Target, a family 2 AP endonuclease from Eubacteriales: MKYGLLYHYWSDGWSCDYPKTAEKIKKAGFDVMEIGGDHLSRMNAAEMDALRRAAVDLGLELSVNIGPARDQDLASEDKATREHGIAYLTDVLKRMDGIGCRMMIGALYTFWPADFSVENDKERAWDRSIDSLRELARAAEDLGSTCSLEILNRYEGYILNTCEEGLRYLERIGSPSMKLLLDTFHMSIEEDSLPGAIRLAGSRLGHMHLGEGNRKLPGLGSLPWAEIGQALRDAHFDGFAVIEPFMRYGGQIAKDIHLWHDFFPGATEAEMDRMLADSLAFLKQHFEA

Starting design, a 63-residue minibinder: MTKQEEKELTYNFYANKAARLADDLDELYAEQGSTQTPEYQRLLLYYNMVKRQLDKAKAAVDA

The predicted pose of the binder on its target:
Amino acid sequence: MKYGLLYHYWSDGWSCDYPKTAEKIKKAGFDVMEIGGDHLSRMNAAEMDALRRAAVDLGLELSVNIGPARDQDLASEDKATREHGIAYLTDVLKRMDGIGCRMMIGALYTFWPADFSVENDKERAWDRSIDSLRELARAAEDLGSTCSLEILNRYEGYILNTCEEGLRYLERIGSPSMKLLLDTFHMSIEEDSLPGAIRLAGSRLGHMHLGEGNRKLPGLGSLPWAEIGQALRDAHFDGFAVIEPFMRYGGQIAKDIHLWHDFFPGATEAEMDRMLADSLAFLKQHFEA
Amino acid sequence: MTKQEEKELTYNFYANKAARLADDLDELYAEQGSTQTPEYQRLLLYYNMVKRQLDKAKAAVDA
Repeated sequence: MKYGLLYHYWSDGWSCDYPKTAEKIKKAGFDVMEIGGDHLSRMNAAEMDALRRAAVDLGLELSVNIGPARDQDLASEDKATREHGIAYLTDVLKRMDGIGCRMMIGALYTFWPADFSVENDKERAWDRSIDSLRELARAAEDLGSTCSLEILNRYEGYILNTCEEGLRYLERIGSPSMKLLLDTFHMSIEEDSLPGAIRLAGSRLGHMHLGEGNRKLPGLGSLPWAEIGQALRDAHFDGFAVIEPFMRYGGQIAKDIHLWHDFFPGATEAEMDRMLADSLAFLKQHFEA
Repeated sequence: MTKQEEKELTYNFYANKAARLADDLDELYAEQGSTQTPEYQRLLLYYNMVKRQLDKAKAAVDA
């Protein structure tokens, strides 16, 4: 497996300078940078080329994370909205090919976060989103890319909450290009056993997000990382394991994920770099044991 | 790896980390002459997070 980091670790907002951030991620000892698919969709040719060159020069692989907007909803009752979402994600897949990226991940099947102020019909949302994902799967297959569908906790989504559900969902899609993303933060709410869910996913596990149930860096919470590591070995996981930490308080990210704790007030980049290096060393020790 | 070996691995990681952070706190105090600097207080906060993990890991080993 390869270890990665989300692009926004040092930021309080959903933005960064990607070539500069790639350098910081590689210097921190990571082999993968996970970028925003919405950012990629808006890049011009020069920006895409700069990102591609930076990744190649650093020996850094890329993955693409998407939380779709409401008008990109593959589960929408409105056919035109589903078609727009498919076209949008297909465009992102094509842009990924242009930068040497083969992994798209996130809540691709509907907009994020879900709207719980309205009545949600899970069975019908499954039917519509599966039909949409069958179309997207053809594009992914043609480009040699993989889509890893994120299993979310009940407070952020209703379509896929457990690994078991995700596997039934993938079976209905019927494409080898569609896999699961298991996120240890979301699993801490929904799964009876984090190691058990990882073993259950087996060869359908496409991507991992790593974070504590309290949203801190791995090793600063209560998750069973040694058992998670053994389950990843048992599943023969050879994909990307990406840290998704939220250590910066006070910006748009904290608002969007409902983070009301300032874990490390006033932390400098050097202090954040140290905590990150410690967390990566912790993961390597427990995953590669 | 056995369950006990996993617990000991976790304990040893945090024991070593806590010891390094304690040394770093001493060094920072020697440099700054105060425990009340923002730098010292942040390092202490991190030490306390690691110390909580160490205490939990020790309890698991001893159980």

The site on the target combined a helix running through E271, R274, M275, D278, A281, F282, Q285 and H286, a second helical stretch carrying A226, E227 and Q230, and loops around L220 and F264. In the starting design, binder helix 1 lay along the first of these helices, with the binder's N-terminal end near target A226, E227 and A289. Binder helix 2 faced the loops and also reached target E271, M275 and D278.

All structures and outcomes described here were computed, and none was measured. Each variant was made from, and compared with, the best design up to that point, called the reference.

## R42A

Binder R42, on helix 2, lay against target F264, G266, A267 and E271 and formed a salt bridge with E271. With alanine in its place, the variant was a far poorer predicted binder, and the mutation was dropped. The complex could not be modelled reliably, so there were no new contacts to read. Alanine removed both the charge and nearly all of the side chain's reach, and this variant alone could not say which mattered.

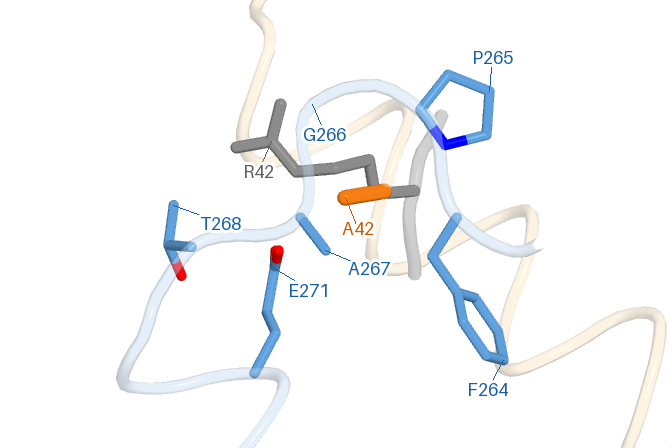
R42A beside target F264, G266, A267 and E271, with the old side chain in gray, the new one in orange and target residues in blue. Dashes in these pictures mark polar contacts in a single prediction; only those that persist from model to model count as bonds in the text.

## Y46L

Binder Y46, also on helix 2, sat among target L220, F264 and M275 and hydrogen-bonded to D278. Changing it to leucine lowered predicted affinity sharply, and the tyrosine stayed. The variant had no trustworthy placement on the target. Leucine is hydrophobic but shorter and without a hydroxyl, so it probably could neither fill the same space nor reach the aspartate.

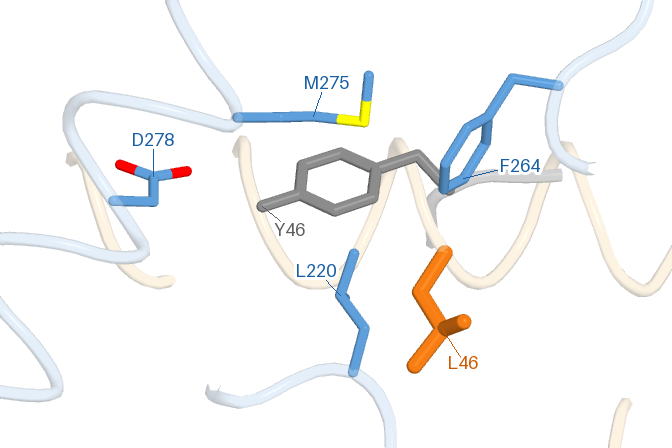
Y46L with target L220, F264, M275 and D278.

## Q53W

Further along helix 2, binder Q53 rested on target G219 and L220 and donated a hydrogen bond to the backbone of G221. The tryptophan variant underperformed in silico and was set aside.

W53 lay against target L220, G221 and S222 without making the hydrogen bond. Binder M49 also lost its contact with L220, binder K56 lost its hydrogen bond to G221, and binder R52 no longer sat near the like-charged target K216. The bulky ring may have disturbed how this end of the helix met the loop.

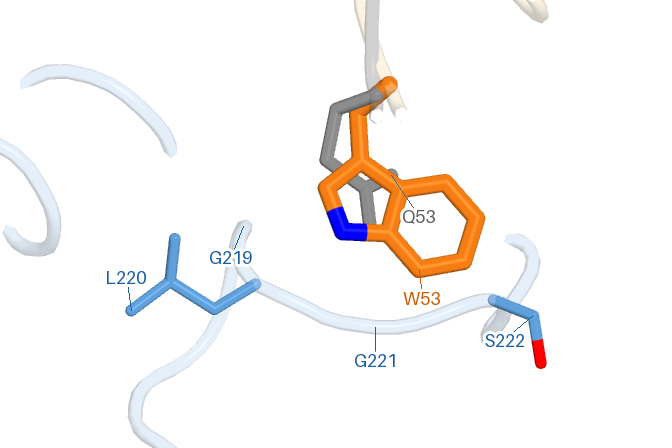
Q53W at the target loop of G219, L220, G221 and S222.

## Y46T

This mutation put threonine in place of binder Y46, whose ring touched target L220, F264 and M275 and whose hydroxyl bonded to D278. Predicted binding was greatly reduced, and the reference stood. As with leucine, no dependable model of the complex emerged. Threonine has a hydroxyl, but holds it close to the backbone. Together the two variants suggested that the position needed tyrosine's length and ring, though they did not separate packing from hydrogen bonding.

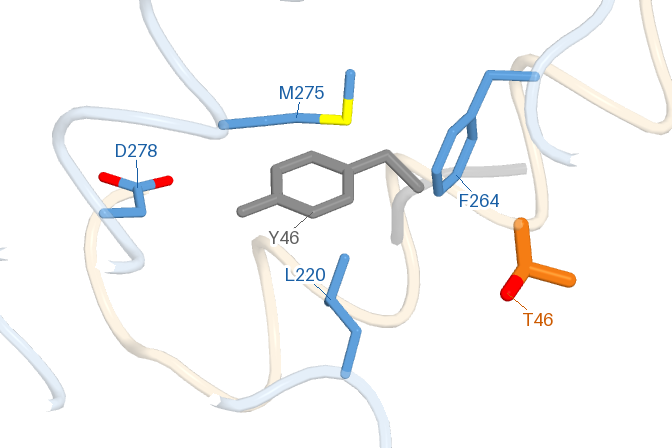
Y46T with target L220, F264, M275 and D278.

## R42E

Glutamate reversed the charge of binder R42, which had paired with target E271 and lain along the F264 loop. The mutation was expected to reduce affinity severely and was not kept. The binder's position on the target became uncertain. Repulsion from E271 could have contributed, but neutral alanine had also fared badly, so the shorter side chain may have been reason enough.

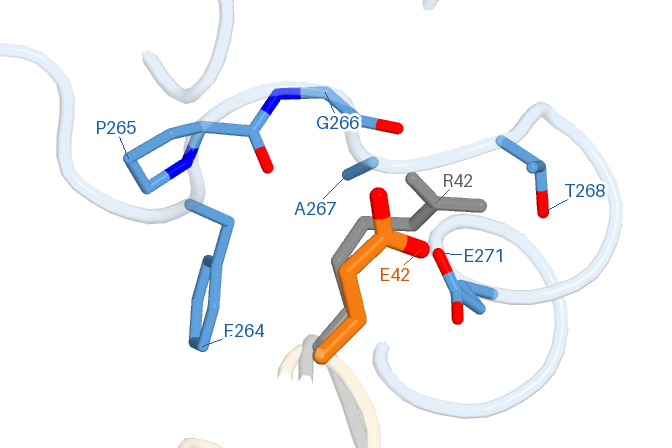
R42E near target F264, G266, A267 and E271.

## Q53Y

Tyrosine replaced binder Q53, the residue that touched target G219 and L220 and bonded to the G221 backbone. This variant was a much poorer predicted binder and went no further.

Y53 contacted target L220 and G221 and hydrogen-bonded to the L220 backbone instead. The neighbouring contacts of binder M49, R52 and K56 disappeared, just as with tryptophan. Both results suggested that a slim, flexible amide fitted this loop better than an aromatic ring, although the contacts did not explain why tyrosine cost more.

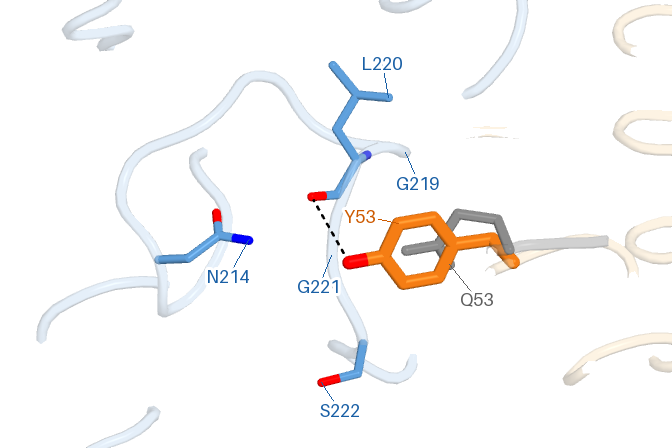
Q53Y with target G219, L220, G221 and S222.

## K3E

Near the start of helix 1, binder K3 formed a salt bridge with target E227. When it became glutamate, predicted binding was essentially unchanged, and the reference was retained. E3 made no persistent contact with the target. The salt bridge apparently contributed little, as is common for exposed charge pairs at the rim of an interface.

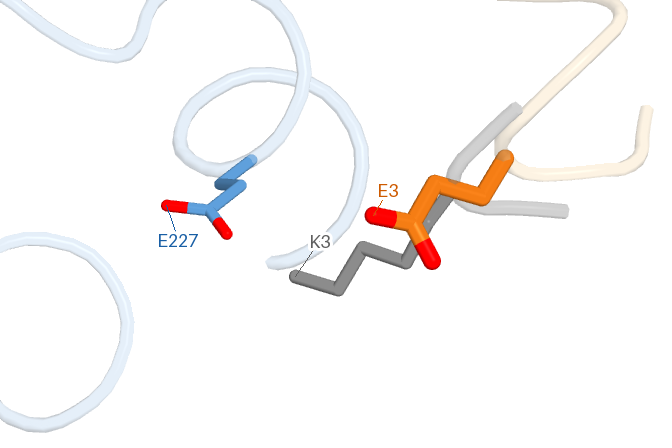
K3E and target E227.

## R42W

Tryptophan was placed at binder R42, which had spanned target F264, G266, A267 and E271 and ended in the salt bridge to E271. Predicted affinity stayed about level, so arginine was retained.

W42 lay against target F264, E271, R274 and M275, while binder M49 lost its contact with L220. A positive charge was therefore not essential here in the predictions. The broad indole probably made up for the salt bridge with packing that alanine and glutamate could not supply.

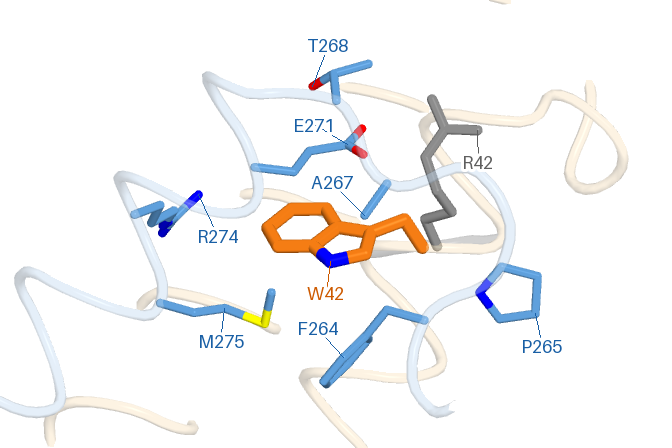
R42W among target F264, E271, R274 and M275.

## K3R

Arginine preserved the positive charge of binder K3, the partner of target E227. The variant performed much like the reference in silico and was not adopted. Despite its charge, R3 held no steady contact with the target. Since both charges gave the same result, position 3 seemed to have little bearing on the interface.

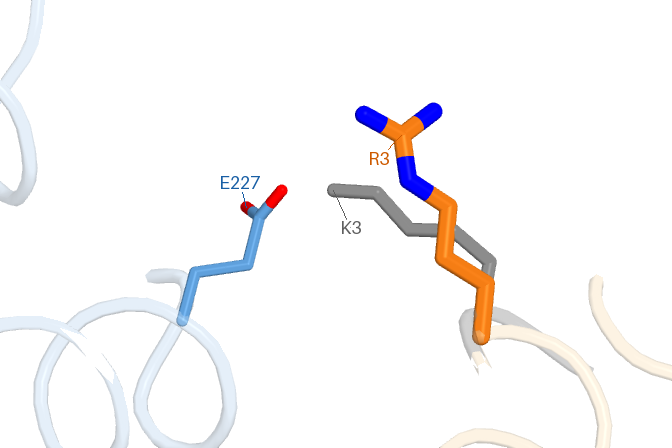
K3R and target E227.

## R42L

Leucine offered a medium-sized hydrophobic side chain in place of binder R42, which bridged the target's F264 loop and E271. Predicted affinity was far lower, and the mutation was discarded. No reliable bound arrangement was found. Hydrophobicity alone was evidently insufficient: only arginine and tryptophan, the largest residues tried here, were tolerated, which pointed to size and reach as the requirement.

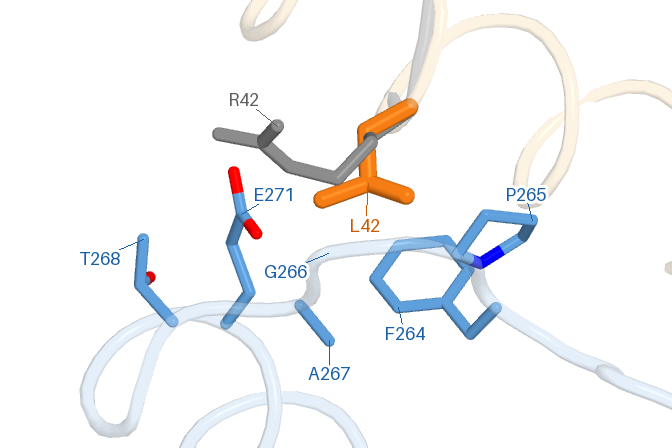
R42L, with the variant laid onto the earlier design's pose, beside target F264, G266, A267 and E271.

## E6M

Binder E6, on helix 1, touched target A226. The methionine variant was a better predicted binder and became the reference.

M6 kept the contact with A226 and extended it to target E227 and Q230. Binder M1 gained a backbone hydrogen bond to Q230, while binder K17 lost its salt bridge with target D278. A flexible nonpolar chain likely suited the alanine and the aliphatic parts of its neighbours, and removing a negative charge near E227 may also have helped.

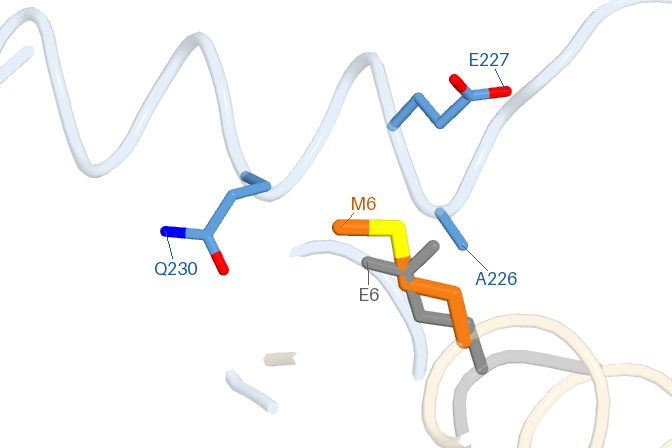
E6M against target A226, E227 and Q230.

## K56M

Binder K56, toward the end of helix 2, hydrogen-bonded to the backbone of target G221. Substituting methionine on the E6M background had no clear effect on predicted affinity, and lysine stayed. M56 found no lasting contact with the target. The lysine's hydrogen bond thus appeared dispensable, and its loss was unlikely to explain the Q53 results by itself.

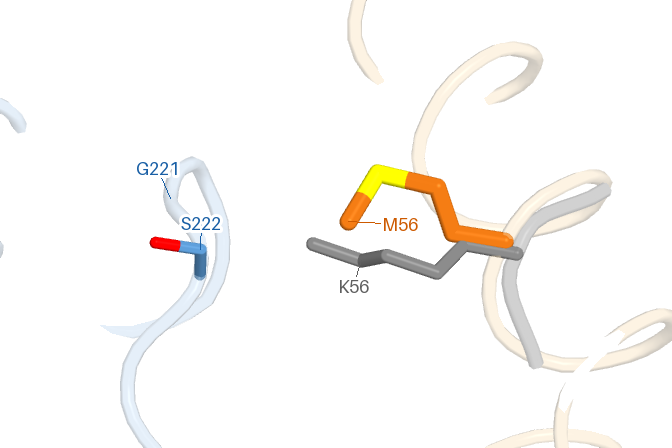
K56M near target G221 and S222.

## K17L

In the reference, binder K17 on helix 1 still lay against target D278 but no longer formed a salt bridge with it. With leucine there, predicted binding was improved, and the design carrying both E6M and K17L became the reference.

L17 kept the contact with D278, and binder Y46 now packed against that aspartate too. Leucine may have helped by preserving the packing without a partly buried, unpaired charge, and by settling D278 against the tyrosine. Facing an acidic residue did not in itself make a basic side chain the best choice.

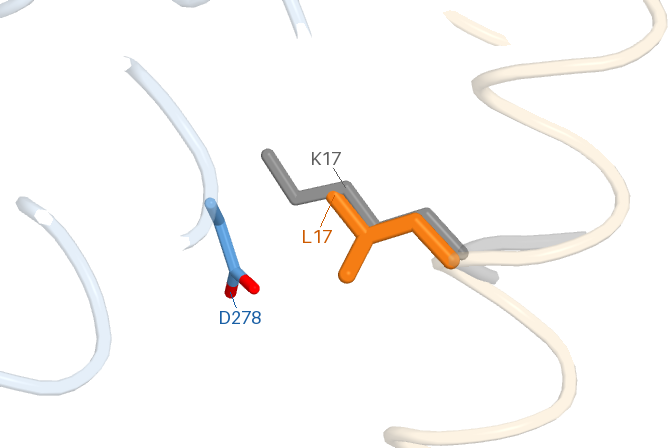
K17L against target D278.

## R52A

Binder R52, on helix 2, had been near target K216 in the starting design but had no steady target contact in the reference. Trimming it to alanine left predicted binding about where it was, so the mutation was not carried forward. A52 made no regular contact either. There was probably little repulsion left to relieve.

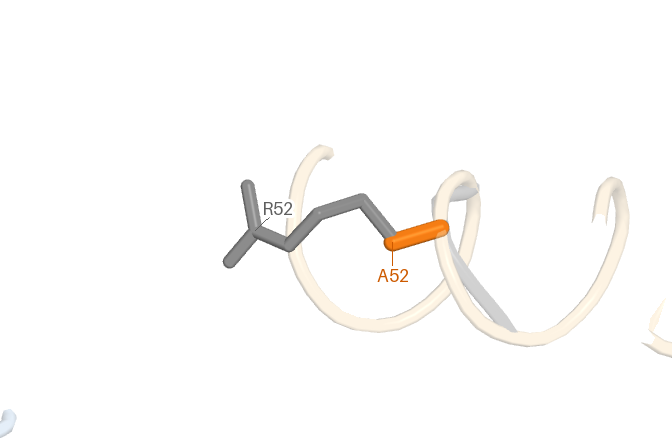
R52A, with no target residue close enough to be drawn.

## F13Q

Binder F13, in the middle of helix 1, covered target A281, F282 and Q285. Its replacement by glutamine was expected to reduce affinity greatly, and phenylalanine was kept.

Q13 touched target Q285 and H286 but not A281 or F282. Binder L9 lost its packing against Q285, while binder Y14 came up against target G219. The likely cause was the loss of hydrophobic cover over A281 and F282, which a polar amide could not provide.

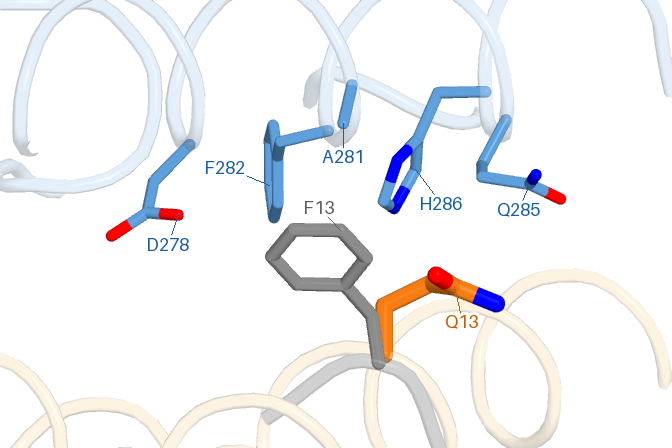
F13Q with target A281, F282, Q285 and H286.

## M1R

Binder M1, ahead of helix 1, touched target A289 and made a backbone hydrogen bond to Q230. The arginine variant was a comparable predicted binder and did not displace the reference.

R1 kept the A289 contact but lost the hydrogen bond. Binder M6 exchanged its contacts with target E227 and Q230 for H286 and A289, and binder K56 bonded to the G221 backbone, a contact the reference lacked by then. The N-terminal end seemed able to settle in more than one way at little cost.

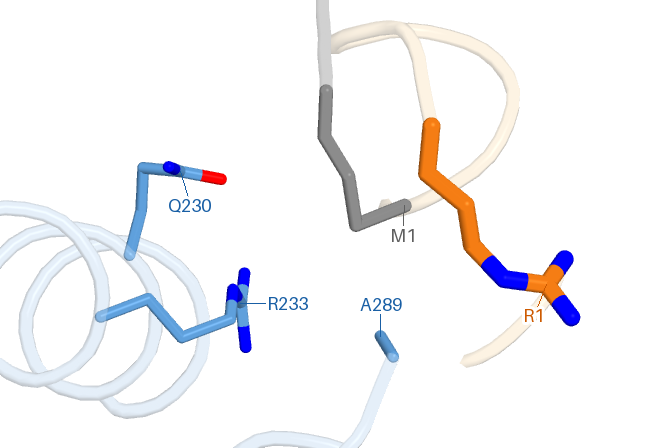
M1R near target Q230, R233 and A289.

## R42W with E6M and K17L

Tryptophan was tried again at binder R42, which in this reference touched target G266, A267 and E271 and retained the salt bridge. Once more the variant roughly matched the reference in silico, and arginine remained. W42 again lay against target F264, E271, R274 and M275, and this time binder Y46 lost its packing against D278. The same outcome on both backgrounds supported the idea that a large aromatic could stand in for arginine.

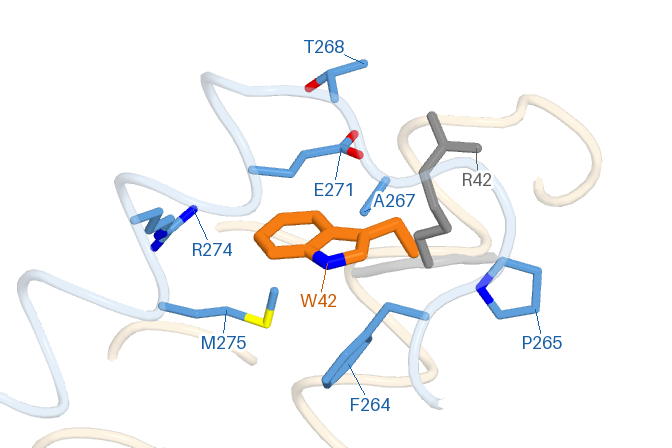
R42W on the E6M and K17L background, with target F264, E271, R274 and M275.

## Final design

The best design carried E6M and K17L: MTKQEMKELTYNFYANLAARLADDLDELYAEQGSTQTPEYQRLLLYYNMVKRQLDKAKAAVDA

Its predicted affinity was far higher than that of the starting design, and its interface was modelled with confidence. Although position 17 was now uncharged, target D278 had a salt bridge with binder R20.

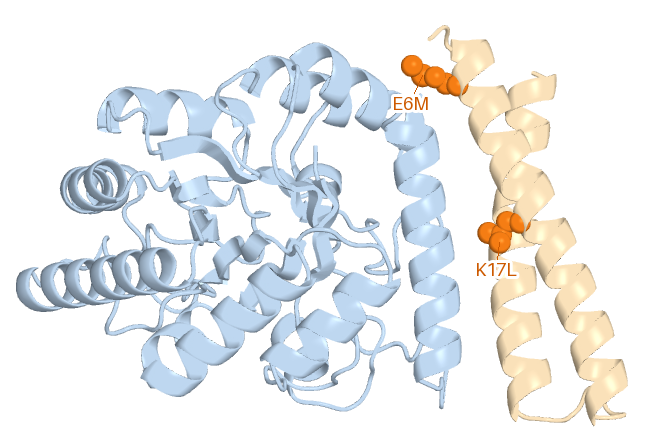
The whole final complex, with the target in pale blue, the binder in pale orange and the side chains that differ from the start as orange spheres.

## What the predictions favored

Binder positions 13, 42, 46 and 53 carried the predicted interface. The predictions favored phenylalanine at 13 to cover target A281 and F282, and tyrosine at 46 to sit among target L220, F264 and M275 while reaching D278. Position 42 called for a large side chain between the target's F264 loop and E271, either arginine or tryptophan. Position 53 did best with glutamine, bonded to the target's G221 backbone.

The predicted gains came from replacing charged residues on helix 1 with nonpolar ones: methionine at 6 near target A226, and leucine at 17 against target D278. Binder positions 1, 3, 52 and 56 were indifferent to the changes tried. Binder L9, T10, Y14, R20, D24, L45 and M49 also contacted the target but were never mutated, so their importance remained open.

The predictions argued against smaller side chains at 42 or 46, a polar replacement at 13, and bulky aromatics at 53.